# Redesigning a nanobody against a HicA family toxin

Target, a type II toxin-antitoxin HicA family toxin from an unclassified Coleofasciculus: MKVREVIKLIEEDGWYLARTRGSHRQFKHPTKSGLVTIAGKPSDDASTWHLKQHNDASSTQGTQGRRRRRVMRYAIVIEKLESNYSAYVPDLPGCVATGATLEEMEQQIKEAIAFHWDGLREEGLPIPEPTTLCEYVETC

Starting nanobody: DVQLQESGGGLVQAGGSLRLSCAASGSIDSLPYIGWWRQAPGKEREFVARILNGEDIFLADSVKGRFTISIDSAENTLALQMNRLKPEDTAVYYCFAVLDDGYWGQGTQVTVSS

Co-folded model of the target and the binder:
Amino acid sequence: MKVREVIKLIEEDGWYLARTRGSHRQFKHPTKSGLVTIAGKPSDDASTWHLKQHNDASSTQGTQGRRRRRVMRYAIVIEKLESNYSAYVPDLPGCVATGATLEEMEQQIKEAIAFHWDGLREEGLPIPEPTTLCEYVETC
Amino acid sequence: DVQLQESGGGLVQAGGSLRLSCAASGSIDSLPYIGWWRQAPGKEREFVARILNGEDIFLADSVKGRFTISIDSAENTLALQMNRLKPEDTAVYYCFAVLDDGYWGQGTQVTVSS
């Protein structure tokens, strides 16, 4: 599904574009809690399944007990799609980005996280703790 | 900061046409997002049509083939041409634009009588 089609899908569900920062778009809903942040070219491919998670009010757990700095570290999941990469943030429902290369993808999702975090603060919404861990396991 | 002023609403019989206009305070051609939303009595505000990055037009399925959205660069206005109007098109129509932030117009009433 193209980024432009994802935007269409959430617009039909009542989400309206509230702010932009470069290629980053932040949407609000008049009656639903949370934010949707979408970064990338309208022609890029993106998966929509992680956008459904932004309605959850559940808490998550992670490695926060070892943090002594103000820096927040969120796990990201990167998918290689047909024409580009797409990424989402398990602990920040509704935060997604696309990029043509892994380097671009990492920069895009980093900026999307910062923009999403700023939006949550401005709306007075709770900022989820980064509690998700990702691991690789070998198979035989 | 973007200021939006709508005009062209009114009462029209079913099957008729109306043209809505939205004047913007800044250059409309430079806006990343501008469009129209509507709100019928007792319903949530719903998407009608928008222009993304000055060229990507999208209309809601309920208005496709009947409504046309366009920018008049010379007048610095956004237009919504509404044809084949139905009673279910009755709503307050809002101009909406996004630059660094989102800006709404005051709304203009469109009433379609059967």

The site covered a target helix carrying R4, I7, K8, E11 and E12, strand residues Y16 through T20 and R25, and nearby loops that included G14, T31 and P42. The nanobody met it with all three CDRs and part of its framework. Numbering runs sequentially along each chain, with no antibody scheme.

All structures and binding effects here were computed, and none were measured. Each mutant was built on the baseline, meaning the best design up to that point, and compared with it. Changes always refer to the nanobody, and target residues are marked as such.

## The helix face and the strand edge

The first mutant was Y33R/R50K/D56E. Y33 in CDR1 had hydrogen-bonded to target E11 and packed against target E11 and L17. In CDR2, R50 had a salt bridge to that same glutamate, and D56 had one to target R4. The predicted affinity of this variant came out far behind the baseline. No reliable pose emerged, and with three contacts altered together, no single change could be blamed.

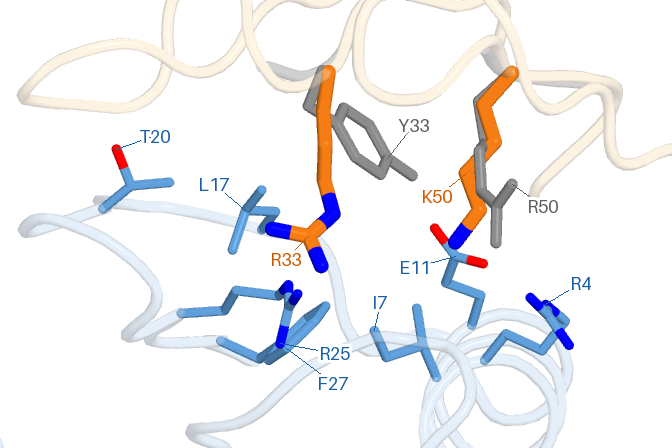
Y33R and R50K overlaid on the earlier pose near target E11 and L17, with old side chains gray, new ones orange and target residues blue. Here and below, any dashes link polar atoms that lie close in one sampled model; the description keeps to bonds found in a majority of the models.

F58W enlarged a CDR2 ring that lay against target K8 and E12. The model expected binding to hold about level, and the baseline was kept. Tryptophan touched the same two residues, while nanobody D100 picked up a backbone hydrogen bond with target T20. The extra ring area apparently found little to do on this charged stretch of helix.

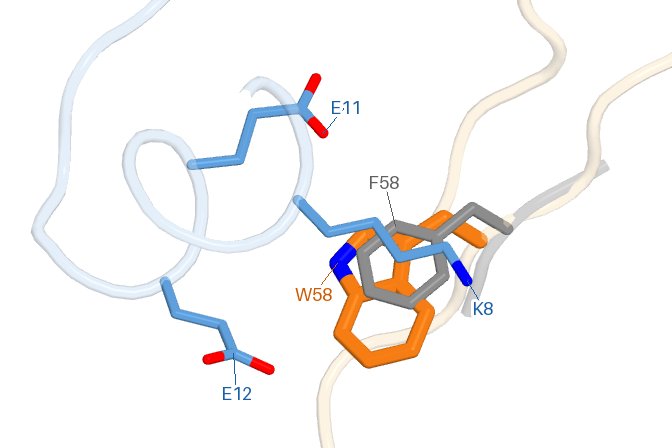
F58W beside target K8, E11 and E12.

V98W replaced a CDR3 valine that sat against target L17 and R19. With that change, affinity was predicted to decrease sharply. The complex had no dependable structure. Valine is small and favors an extended backbone, so a bulky indole may have kept CDR3 from lying along the target strand.

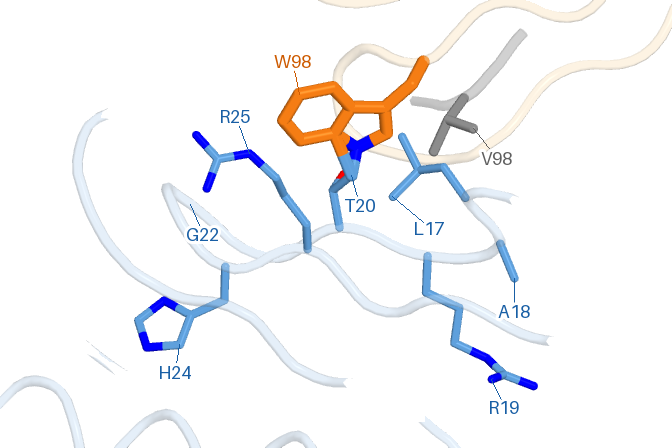
V98W near target L17, A18, R19 and T20.

Next came Y33R alone, changing the tyrosine that contacted target E11 and L17. In the prediction, this nanobody gripped the target far worse. Again the pose was unresolved, so this change was damaging even without its earlier companions. Arginine might look like a natural partner for glutamate, but it probably could not replace the ring's packing, and it added positive charge near nanobody R50.

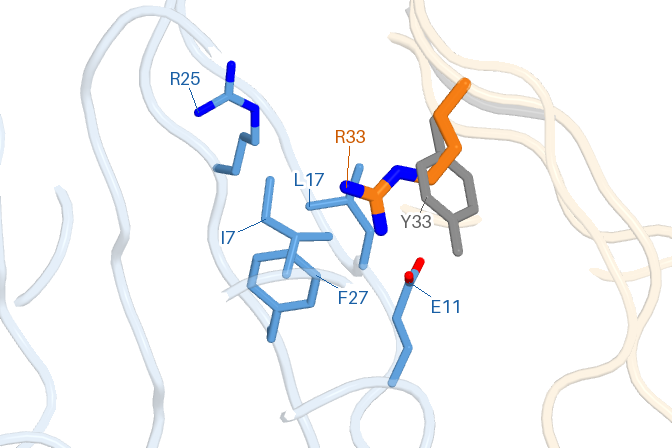
Y33R overlaid on the earlier pose, near target I7, E11 and L17.

F58K/D100S/D101W combined a change at the ring facing target K8 and E12 with two in CDR3, where D100 had only grazed target R19 and T20, and D101 target A18 and R19. Computed affinity landed well behind the baseline, with no trustworthy pose. Putting lysine near target K8 and removing two acids near target R19 could both have been unfavorable, but the effects were not separated.

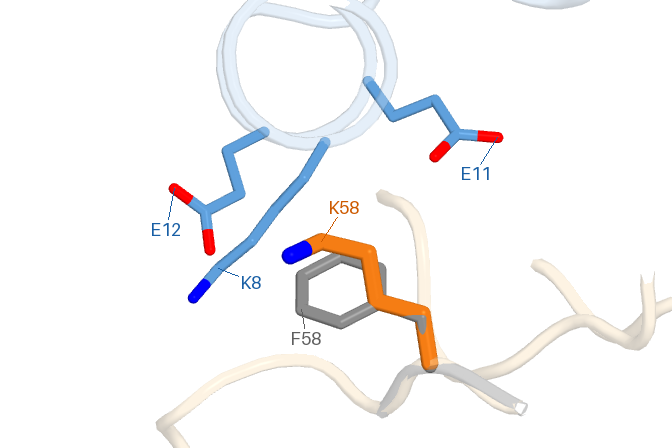
F58K overlaid on the earlier pose, beside target K8, E11 and E12.

V98F put a phenyl ring in place of the valine on target L17 and R19. The model expected binding to fall. The ring reached target A18 and T20 as well, and nanobody R50 and D61 gained helix contacts. However, backbone hydrogen bonds from nanobody L99 to target T20 and from G102 to target A18 disappeared, as did D56's salt bridge. The added bulk seemed to buy packing at the expense of backbone pairing.

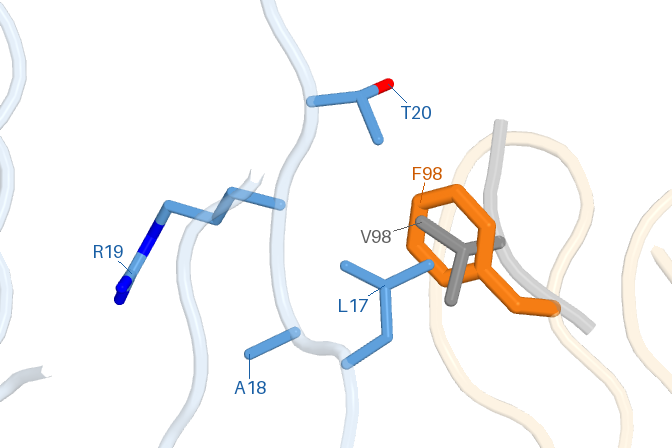
V98F against target L17 through T20.

V98Q offered a flexible, polar side chain at the same spot over target L17 and R19. Affinity was predicted to drop steeply, and the nanobody could not be placed with confidence. Together with the two aromatic substitutions, this suggested that the position needed a side chain both compact and hydrophobic.

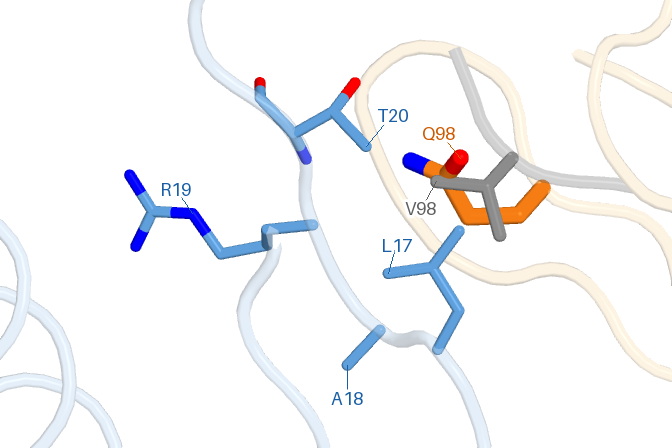
V98Q near target L17, A18 and R19.

## The R4 and P42 patch, and the loops around the site

D56Y replaced the CDR2 aspartate that formed a salt bridge with target R4. The modelled nanobody gripped the target better, and this mutant became the baseline. Tyrosine packed against target R4 and P42. Elsewhere, nanobody R50 added packing on target E11, and D100 gained a backbone hydrogen bond with target T20. An exposed salt bridge often contributes little because water competes for both charges, so a ring covering arginine and proline was plausibly worth more.

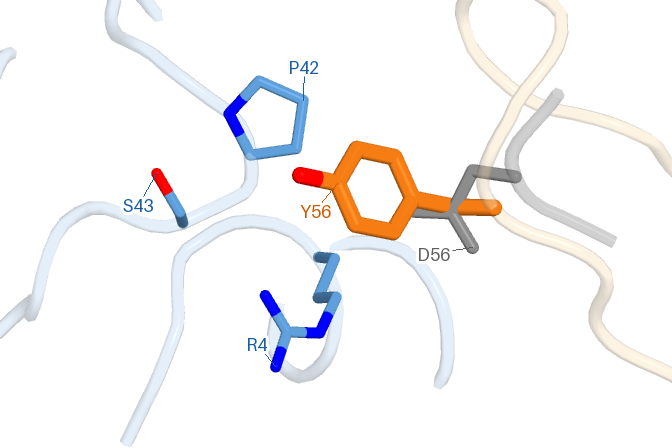
D56Y beside target R4, P42 and S43.

D100N removed the charge from the CDR3 residue whose backbone now paired with target T20. Its predicted affinity trailed the baseline by a wide margin. Asparagine kept no stable contact with the target, and nanobody L99 lost its bond to target T20 too, although F96 gained packing on target Y16. The lost bonds involved backbone, so they did not directly explain the side chain's role. Aspartate may have helped hold the loop's shape.

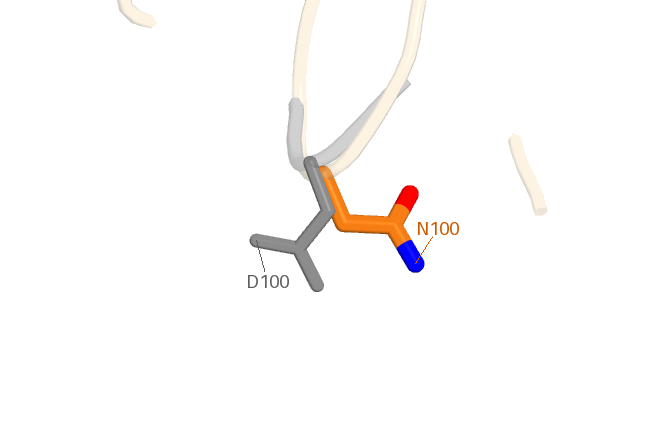
D100N with the earlier nanobody overlaid on the new pose, and no target residue close enough to be drawn.

Y33I/Y56F/L99V altered all three CDRs. Y33 had contacted target E11 and L17, Y56 had rested on target R4 and P42, and L99 had made a backbone hydrogen bond to target T20. The model expected binding to fall heavily and gave no convincing pose. Isoleucine could not supply Y33's hydrogen bond, which made it a suspect, but none of these changes was tested alone.

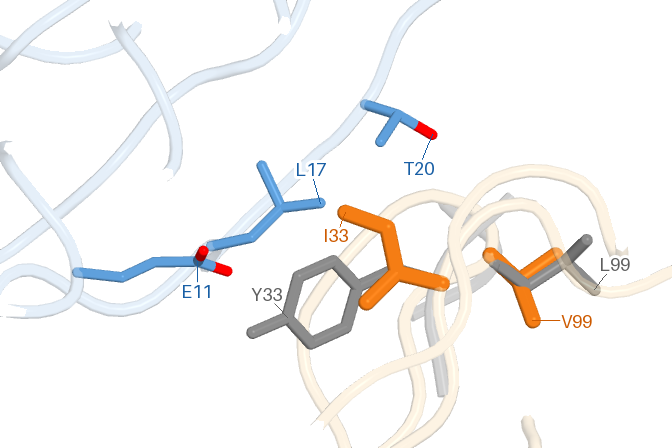
Y33I and L99V overlaid on the earlier pose, near target E11, L17 and T20.

R50H changed the arginine that both packed on target E11 and formed a salt bridge with it. Affinity was predicted to decrease greatly, and the binding geometry was left uncertain. Histidine is shorter and mostly uncharged at neutral pH, so in these surroundings it probably held the glutamate less well.

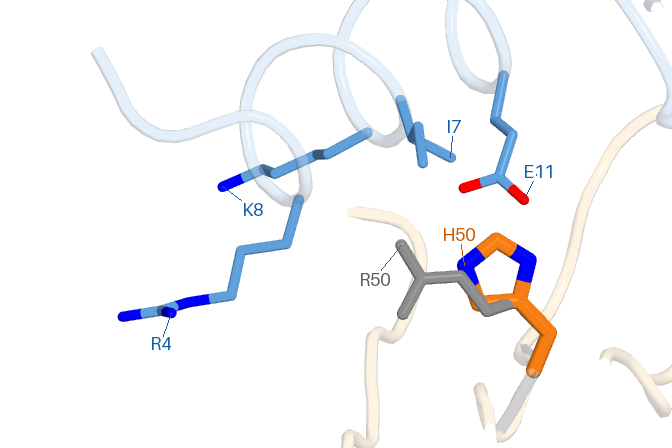
R50H overlaid on the earlier pose, near target I7, K8 and E11.

L52I/N53Y/Y56V reworked the tip of CDR2. L52 had packed on target P42, N53 had brushed target R25 and P42, and Y56 had covered target R4 and P42. The computed grip was much weaker, with no settled pose. Losing the ring at 56 or crowding the loop at 53 might have been responsible, though the combination could not distinguish them.

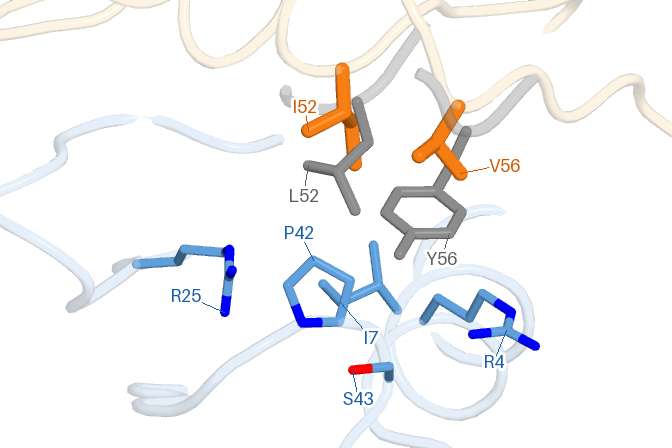
L52I and Y56V overlaid on the earlier pose, near target R4, R25 and P42.

## Around target E11 and R25

Y33H put a smaller, polar ring in place of the tyrosine on target E11 and L17. Predicted affinity came out far below the baseline. The nanobody adopted a different pose, with histidine against target G14. As with arginine, the likely problem was that the replacement could not both bond to the glutamate and cover the leucine.

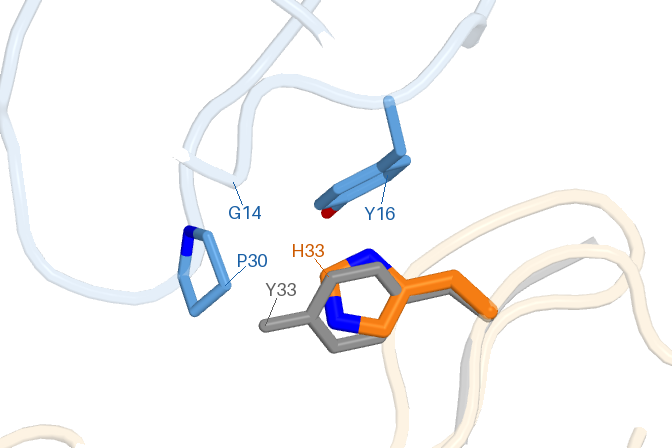
Y33H with the earlier nanobody overlaid on the new pose, near target G14, Y16 and P30.

F58L trimmed the side chain lying on target K8 and E12. The model expected binding to rise, and the change joined D56Y in the baseline. Leucine packed on target K8 and E11. Nanobody L52 gained target R4 and I7, and P32 reached target T20, while Y33, F47 and R50 lost their packing on target E11. Since tryptophan had made little difference, ring area seemed unimportant here, and the smaller hydrophobe may have let the loops settle more comfortably.

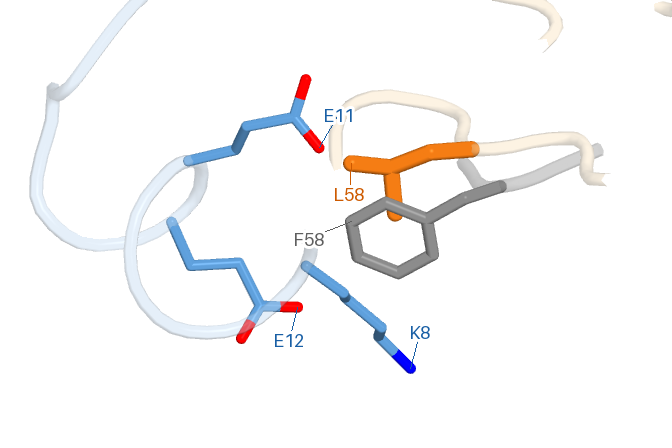
F58L beside target K8, E11 and E12.

N53V/L58H/V98F changed residues that packed on target P42, on target K8 and E11, and on target L17 and R19, respectively. Affinity was expected to decrease markedly, and no credible pose was found. V98F had already been unfavorable alone on the starting design, so it probably contributed, but the other two changes could not be judged individually.

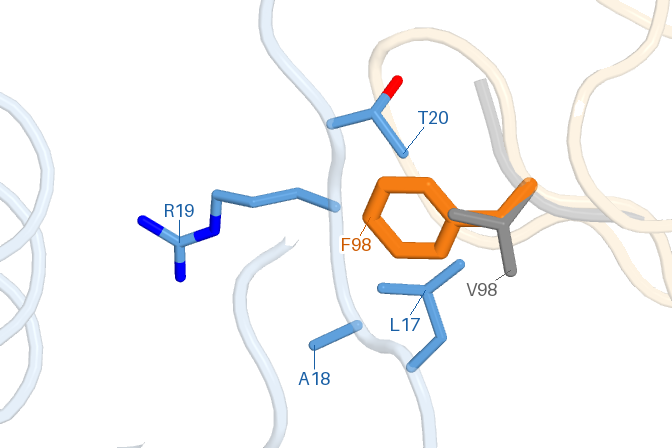
V98F overlaid on the earlier pose, near target L17 through T20.

R50H was then tried on the baseline containing L58, where arginine still formed its salt bridge with target E11. The nanobody was predicted to hold the target far less well. Histidine made a hydrogen bond to the glutamate, but the pose shifted. That bond alone apparently did not make up for the lost charge pair.

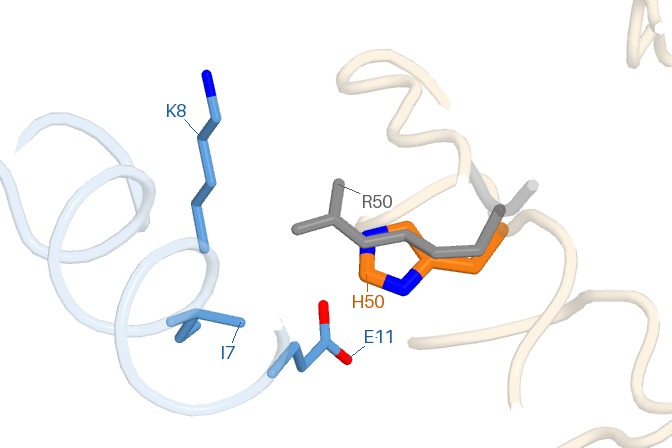
R50H as a single change, beside target I7, K8 and E11.

P32D/R50H/N53D combined that histidine with two aspartates. P32 in CDR1 had packed on target T20, R50 had paired with target E11, and N53 had packed on target P42. Predicted affinity came out ahead, and all three changes entered the baseline.

D32 kept the packing on target T20 and added a hydrogen bond, H50 hydrogen-bonded to target E11, and D53 formed a salt bridge with target R25. Nanobody Y33, W37 and F47 gained packing on target E11, while L52 left target R4 and I7, and L58 left target E11. Because R50H alone had been costly twice, its effect evidently depended on context. The new polar contacts may have anchored a pose that suited histidine, but neither aspartate was tested separately.

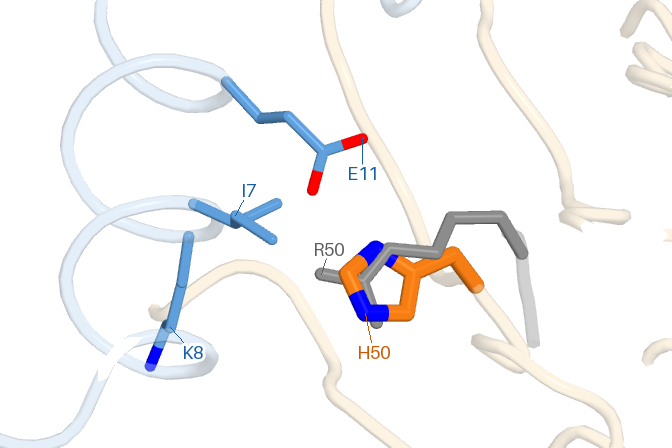
R50H within the triple mutant, beside target I7, K8 and E11.

D53F replaced the aspartate paired with target R25. The model expected binding to fall a long way, so the baseline stood. Phenylalanine packed on target R25 and P42, but the salt bridge was gone and nanobody L52 lost its contacts with both residues. Unlike at position 56, trading an acid for a ring seemed mainly to displace a useful neighbor.

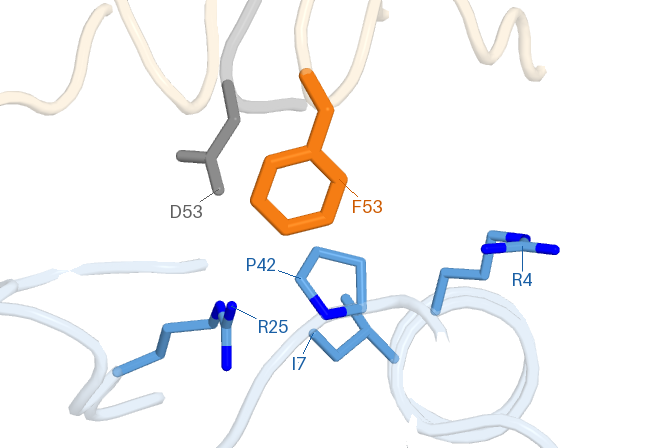
D53F near target R25 and P42.

## What this target wants from a binder

The best design carried P32D/R50H/N53D/D56Y/F58L. It had a confidently modelled interface and was predicted to bind far better than the starting nanobody.

Final sequence: DVQLQESGGGLVQAGGSLRLSCAASGSIDSLDYIGWWRQAPGKEREFVAHILDGEYILLADSVKGRFTISIDSAENTLALQMNRLKPEDTAVYYCFAVLDDGYWGQGTQVTVSS

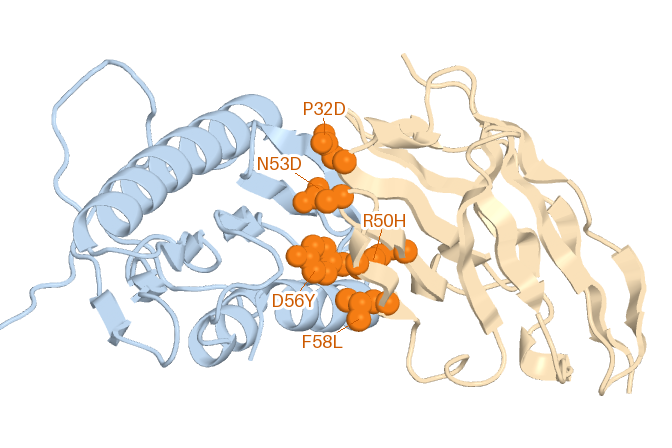
The whole final complex, with the target pale blue, the nanobody pale orange and side chains that differ from the start as orange spheres.

On the helix, the predictions favored surrounding target E11 with packing and hydrogen bonds. Nanobody Y33 supplied both, supported by W37 and F47. Position 50 needed a polar partner for the glutamate: arginine in the earlier designs, and histidine only alongside D32 and D53. Leucine was preferred over an aromatic at 58, and tyrosine over aspartate at 56, where it covered target R4 and P42.

Along the strand, they favored a compact valine at 98 against target L17, with the backbones of D100 and G102 bonded to target T20 and A18. Nanobody F96 and W104 covered target Y16. Aspartate at 53 suited target R25, and aspartate at 32, untested alone, offered a hydrogen bond to target T20.

The predictions argued against replacing Y33 with arginine or histidine, putting large or polar side chains at 98, swapping D100 for asparagine, introducing H50 alone, or placing phenylalanine at 53. Extra packing was a poor trade when it cost the backbone bonds to the strand or the salt bridge to target R25.